# Designing a minibinder against an amine oxidase domain-containing protein

A tryptophan near the start of the chain marks this site on the target, an amine oxidase domain-containing protein. Nearby strands mix hydrophobic and polar side chains, and loops add tyrosines and arginines.

Target sequence: MWERIDYKGFEIWVLPILAYGPPTPDTPYHYNGYVCRPGADLRHAGQRTQFYELGNVFDTEAKALDAAYHAGRDLVDKLIEKG

Starting binder, 94 residues: SETLAEKKARKEIEKEYQEFVEKADKKTKEVAKEIDPEDKKKEKKLRISRAKFVIALINLFFDYYGEADAEKFKKASEEAFEELEAILEKIKNQ

Predicted starting complex, target first:
């Protein structure tokens, strides 16, 4: 399920993704996320900026979402500094 | 001002998205059973390959959900899934 927060005038949308290894209750997670402006239409590629990290896994959905939110906030900060 | 046809197509895209995720999960698990469980490099390659497919599928979802184009979504997703299958097969045979 997608989750969203607002940060410095942007929206950060995050989705945990089950990582695969042996199928166990301990199956870890990745995340995927997008950053967009309020009122942006995510259906338009030019109105979203995607972020993800596949080198790491997270052992709970909550940890993956927390990592995604941190990454999303860092991306927003970089977008503001470059703009 | 979404039409009835657009609403139906978007519901189809939602359904197809979940079905493709399930297909990828099943295929990855099938291949994982055929590799050495101690081969952490192959397990990591399987995990990353599946994750890349899901990420690509999410982008296709957003690309075609707005246009309400279920046929293009399905065709593009089938092509991405075939690429995943080929990659998983190569990893299995390494």
């Amino acid at each position: 399920m997608w989750e969203r927060i607002d940060y410095k005038g942007f929206e950060i949308w995050v989705l945990p993704i089950l990582a695969y290894g042996p199928p166990t209750p301990d199956t870890p997670y990745h995340y995927n996320g997008y950053v967009c402006r309020p009122g942006a239409d995510l259906r338009h590629a030019g109105q979203r900026t995607q972020f993800y990290e596949l080198g790491n896994v997270f052992d709970t959905e909550a940890k993956a979402l927390d990592a995604a939110y941190h990454a999303g906030r860092d991306l927003v900060d970089k977008l503001i500094e470059k703009g | 001002s979404e039409t009835l046809a657009e609403k139906k197509a978007r519901k189809e895209i939602e359904k197809e998205y979940q079905e493709f995720v399930e297909k990828a999960d099943k295929k990855t698990k099938e291949v994982a059973k055929e590799i050495d469980p101690e081969d952490k490099k192959k397990e990591k390659k399987l995990r990353i390959s599946r994750a890349k497919f899901v990420i690509a599928l999410i982008n296709l979802f957003f690309d075609y959900y707005g246009e309400a184009d279920a046929e293009k979504f399905k065709k593009a997703s089938e092509e991405a899934f075939e690429e995943l299958e080929a990659i998983l097969e190569k990893i299995k045979n390494q």

All structures and binding outcomes here come from computation, not measurement.

The binder lays its second helix across the site, with some support from its first. Each round swaps one or more binder residues and compares the result with the reference, the best design so far.

## Round 1

Problem: Which direction does predicted affinity move with N59D?

Solution: Upward, and D59 enters the reference. On helix 2, N59 hydrogen-bonds to target Y34 and Q50. Aspartate keeps the Y34 bond and adds a salt bridge and a backbone hydrogen bond with target R48, while binder I55 gains a backbone hydrogen bond with target Q50. Pairing opposite charges probably explains the gain.

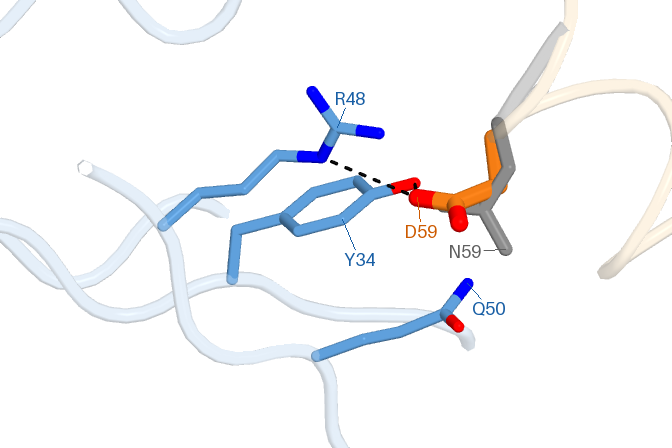
N59D, with the old side chain gray, the new one orange and target Y34, R48 and Q50 blue. Dashes in these pictures mark polar contacts in a single prediction; a bond that most other predictions lack is treated as absent in the text.

## Round 2

Problem: Is predicted binding preserved in the I58R variant?

Solution: Yes, essentially preserved, and the reference keeps I58. This helix 2 isoleucine rests against target W2, I17 and Y34. Arginine instead touches target L15 and hydrogen-bonds to N32 and the P16 backbone. The new polar contacts may roughly repay the lost hydrophobic ones.

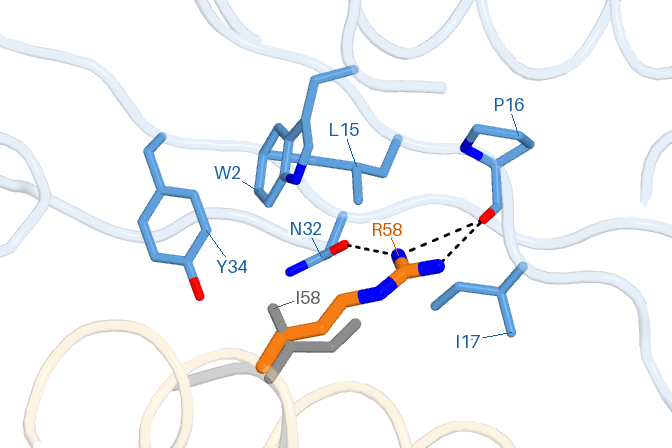
I58R beside target W2, L15, P16, I17, N32 and Y34.

## Round 3

Problem: Should D25S with F62Y be considered a predicted gain-of-binding variant?

Solution: No, it loses modelled binding and is dropped. On helix 1, D25 touches target G21, whereas serine finds no lasting partner. On helix 2, tyrosine keeps F62's contacts with target W2 and Y34, trades L42 for R43 and hydrogen-bonds to W2. Binder I55 also leaves target L54. Either swap could be responsible.

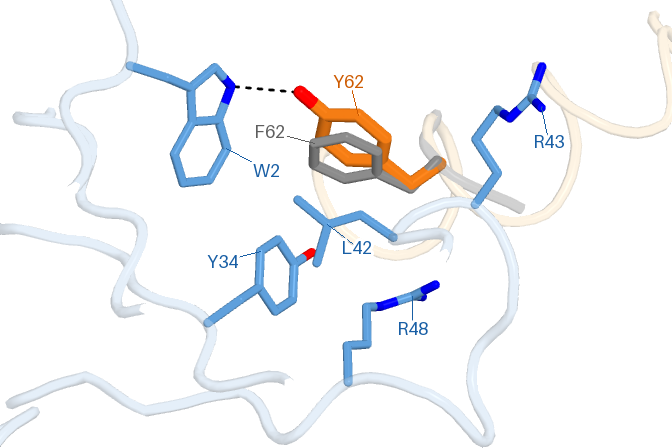
F62Y beside target W2, Y34, L42 and R43.

## Round 4

Problem: Does I58V with D59P weaken predicted binding?

Solution: Yes, severely, and neither swap is kept. In the reference, I58 lies against target W2, I17 and Y34, and D59 bonds to target Y34 and R48. The variant cannot be placed reliably, so its contacts are unknown. Proline removes the charge and tends to disrupt helices, making it a likely cause, though its effect is not isolated.

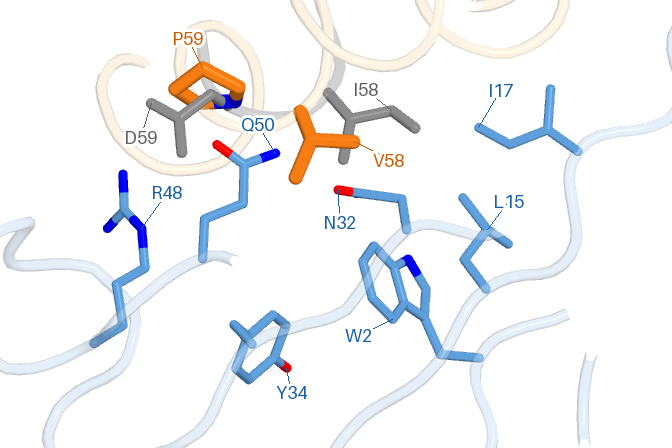
I58V and D59P with target W2, I17, Y34 and R48.

## Round 5

Problem: Say we put F62I into the binder. Gain, loss, or no real change in predicted binding?

Solution: Gain, and I62 joins the reference. Like phenylalanine, isoleucine meets target W2 and Y34, but it exchanges L42 for R43 and R48. A smaller aliphatic side chain may fit better beside these arginines. Binder R10 also no longer sits near target R43, which may ease repulsion.

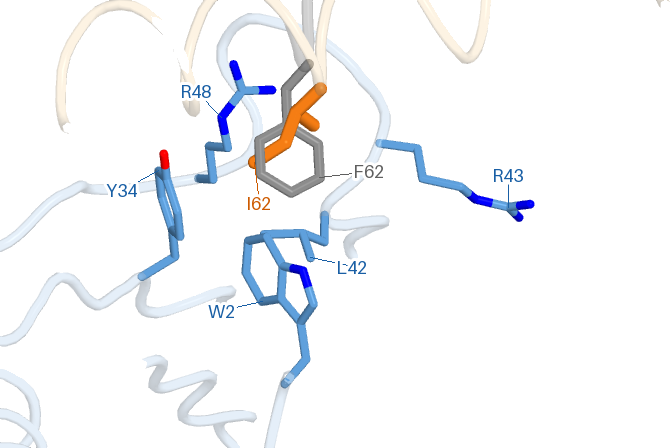
F62I among target W2, Y34, L42, R43 and R48.

## Round 6

Problem: Which direction does predicted affinity move with D59V?

Solution: Sharply downward, so D59 stays. No trustworthy model of the complex emerges. Valine cannot reproduce aspartate's side-chain bonds to target Y34 and R48, and their loss plausibly accounts for the drop.

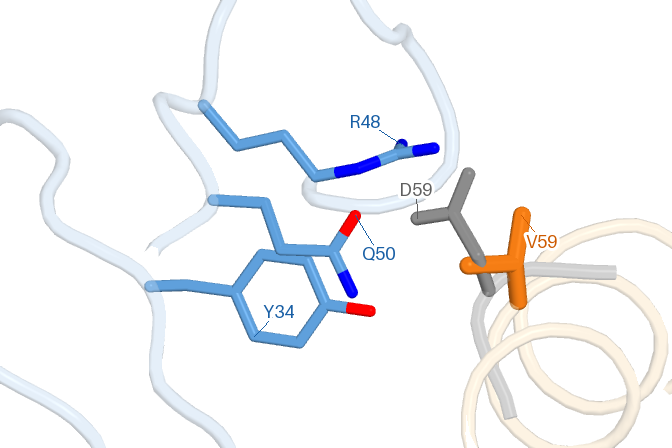
D59V with target Y34, R48 and Q50.

## Round 7

Problem: Is predicted binding preserved in the R47I variant?

Solution: No, it is reduced, and R47 stays. From helix 2, arginine stretches along target A19, Y20 and V57 and hydrogen-bonds to H30. Isoleucine retains only Y20, and binder A51 loses target L54. In this design, the shorter side chain seems to surrender contacts without compensation.

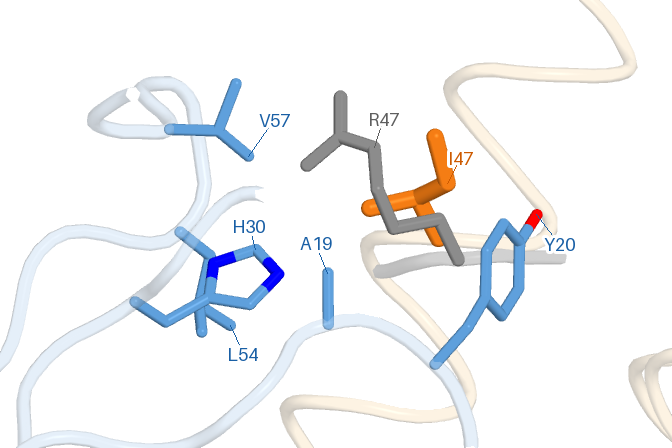
R47I near target A19, Y20, H30 and V57.

## Round 8

Problem: Should R50F, K52R and I62L together be considered a predicted gain-of-binding variant?

Solution: Yes, the trio gains modelled binding and is carried forward. All three sit on helix 2. Phenylalanine gives up R50's hydrogen bond to the target L18 backbone but covers target A19 as well as Y20. Position 52 still touches target L54. Leucine keeps target Y34 and R48 while releasing W2 and R43.

On helix 1, D25 now hydrogen-bonds to the target G21 backbone, and T28 meets target Y20. Better coverage of that loop may help, but no single swap can claim the gain.

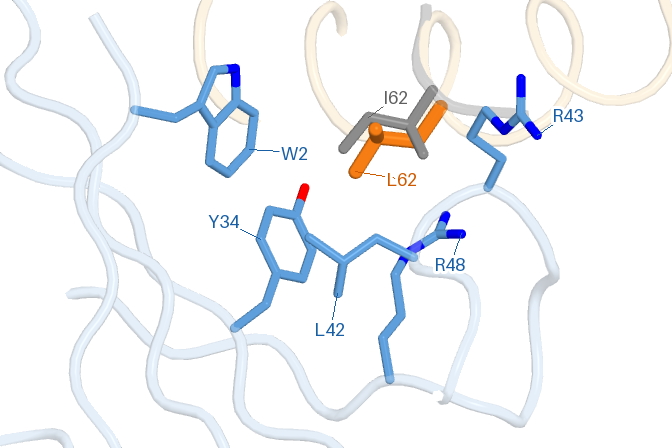
I62L beside target W2, Y34, R43 and R48.

## Round 9

Problem: Does I55Q weaken predicted binding?

Solution: Yes, greatly, so I55 remains. This helix 2 isoleucine sits against target N32 and Y52. Glutamine keeps both, adds target I17 and hydrogen-bonds to the target Y31 backbone, so the contacts alone do not explain the loss. Burying a polar amide may cost more than one hydrogen bond returns.

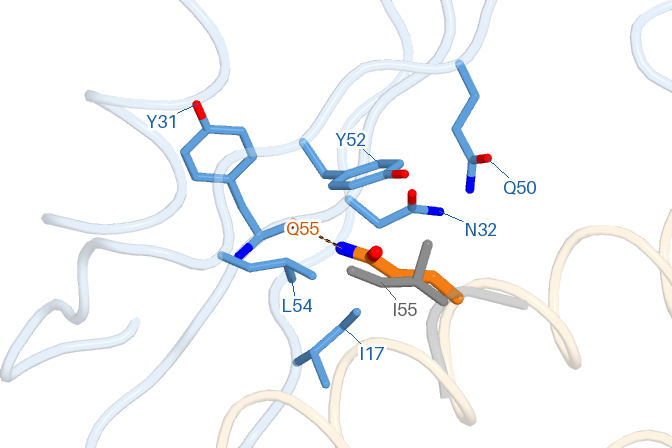
I55Q among target I17, Y31, N32 and Y52.

## Round 10

Problem: Say we put D25N and K29I into the binder. Gain, loss, or no real change in predicted binding?

Solution: Gain, and both helix 1 swaps are kept. Asparagine preserves aspartate's contact with target Y20 and its bond to the G21 backbone. Isoleucine touches only target G21, where lysine also reaches Y20, and binder R47 picks up that tyrosine. These small shifts offer no clear explanation, though uncharged side chains may suit this uncharged stretch of loop.

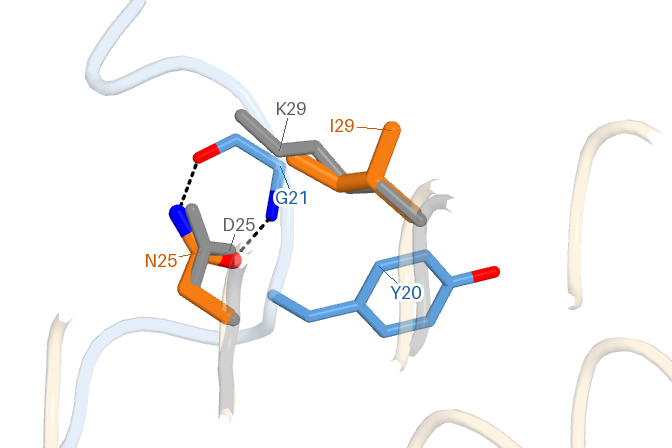
D25N and K29I beside target Y20 and G21.

## Round 11

Problem: Which direction does predicted affinity move with K44R, D63T, F81L and L84H?

Solution: Upward, and all four enter the reference. On helix 2, K44 only grazes target G55, whereas arginine hydrogen-bonds to its backbone. Threonine replaces D63's salt bridge to target R48 with a hydrogen bond, and binder I58 loses target Y34. Positions 81 and 84, on helix 3, have no persistent target contact before or after. The new backbone bond may contribute, but the four effects cannot be separated.

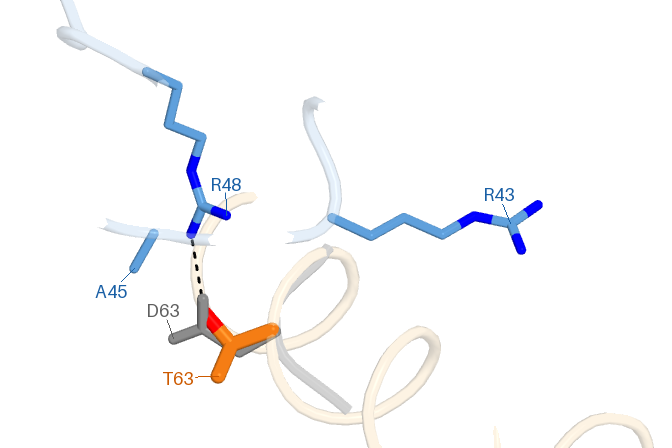
D63T near target R43, A45 and R48.

## Round 12

Problem: Is predicted binding preserved in the V54L variant?

Solution: Yes, essentially preserved, and the reference keeps V54. Either side chain reaches target I17 from helix 2, while binder N25 slips off target Y20 in the variant. Leucine's extra carbon finds no new partner.

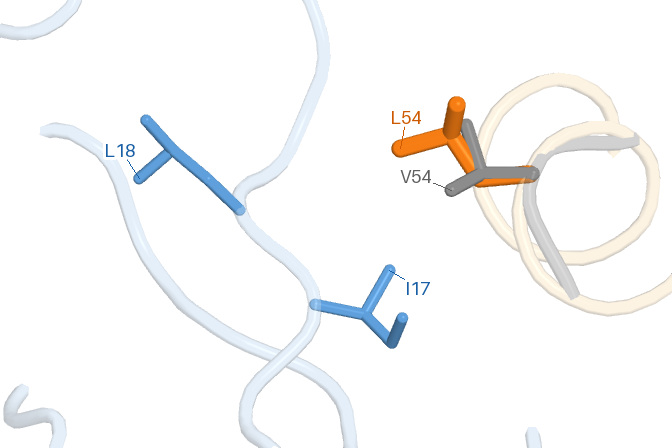
V54L beside target I17 and L18.

## Round 13

Problem: Should I48V with V54L be considered a predicted gain-of-binding variant?

Solution: No, the modelled effect is neutral, and neither is kept. Binder position 48, on helix 2, still meets target L54, and binder position 54 still meets target I17. Binder R44 loses its bond to target G55. Both hydrophobic contacts appear to tolerate small changes in size.

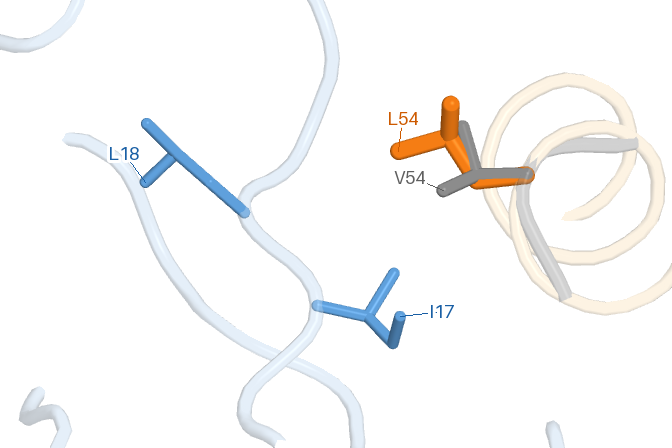
V54L with target I17 and L18.

## Round 14

Problem: Does I58H weaken predicted binding?

Solution: No, it looks unaffected, and I58 stays. Isoleucine here touches only target W2. Histidine adds target L15 and Y34, hydrogen-bonding to the latter, while binder R44 loses its bond to target G55. The gains and losses may cancel.

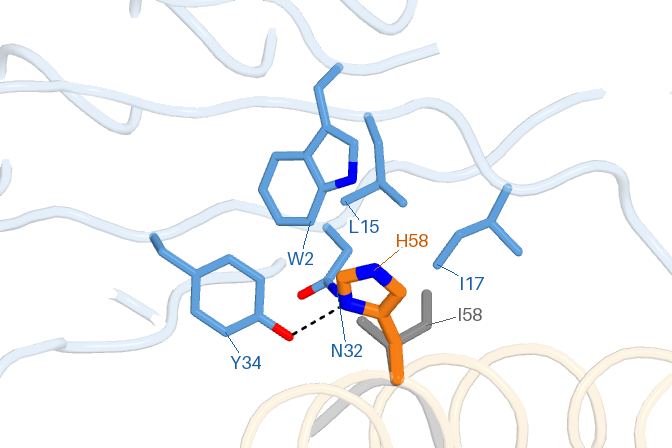
I58H among target W2, L15 and Y34.

## Round 15

Problem: Say we put D59V into the current reference. Gain, loss, or no real change in predicted binding?

Solution: Loss, though less severe than in round 6, and D59 stays. Aspartate bonds to target Y34 and R48 and leans on Q50, while valine merely brushes all three. Binder L62 and T63 also lose target R48, and binder I55 loses its bond with target Q50. The aspartate appears to organize a network beyond its own contacts.

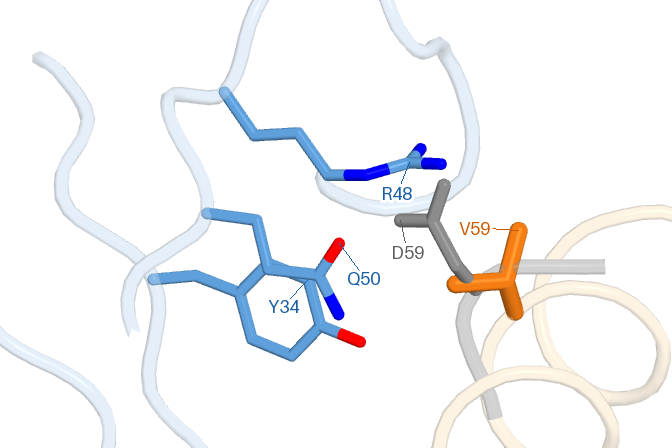
D59V beside target Y34, R48 and Q50.

## Round 16

Problem: Which direction does predicted affinity move with R47I in the current reference?

Solution: Nowhere; it stays about level, and R47 remains. Arginine contacts target A19, Y20 and V57, whereas isoleucine meets target Y20 and H30. Binder I29 and E43 gain contact with target Y20, and E43 also hydrogen-bonds to it. Unlike in round 7, arginine has no bond to target H30 to lose, and neighbours seem to compensate.

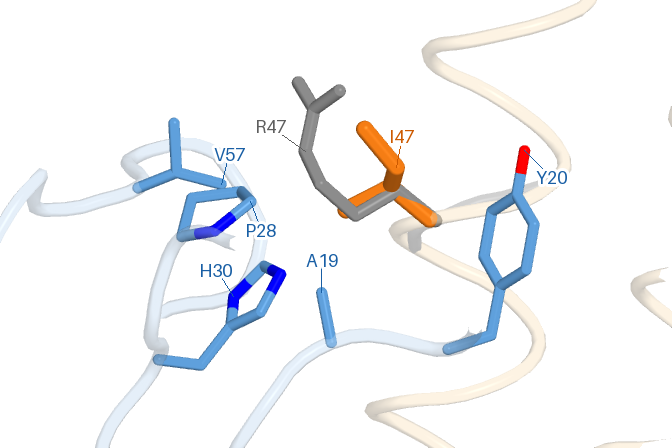
R47I with target A19, Y20, H30 and V57.

## What this target wants

The best design is the one from round 11. It carries D25N, K29I, K44R, R50F, K52R, N59D, F62L, D63T, F81L and L84H. Its interface is confidently modelled, and it is predicted to bind far better than the start.

Final sequence: SETLAEKKARKEIEKEYQEFVEKANKKTIEVAKEIDPEDKKKERKLRISFARFVIALIDLFLTYYGEADAEKFKKASEEALEEHEAILEKIKNQ

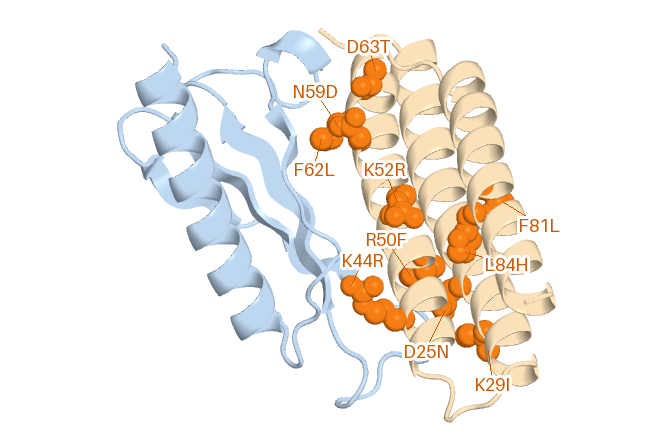
The final complex, with the target pale blue, the binder pale orange and side chains that differ from the start as orange spheres.

The predictions favor a helix anchored by aspartate at binder position 59, facing target Y34 and R48, and hydrophobic isoleucine at 55, against target I17, N32 and Y52. At binder 62, they prefer an aliphatic side chain to an aromatic ring. Binder 48 and 54 accept modest aliphatic residues, while 58 tolerates isoleucine, arginine or histidine.

Around target Y20 and G21, the favored design uses binder N25, I29 and F50, and binder R44 reaches the target G55 backbone, though each is supported only as part of a group. Arginine is the safer choice at binder 47, where isoleucine's effect depends on its surroundings.

The predictions argue against valine at binder 59 and glutamine at 55, and probably against proline within this helix. They also caution against judging a swap by an added hydrogen bond alone.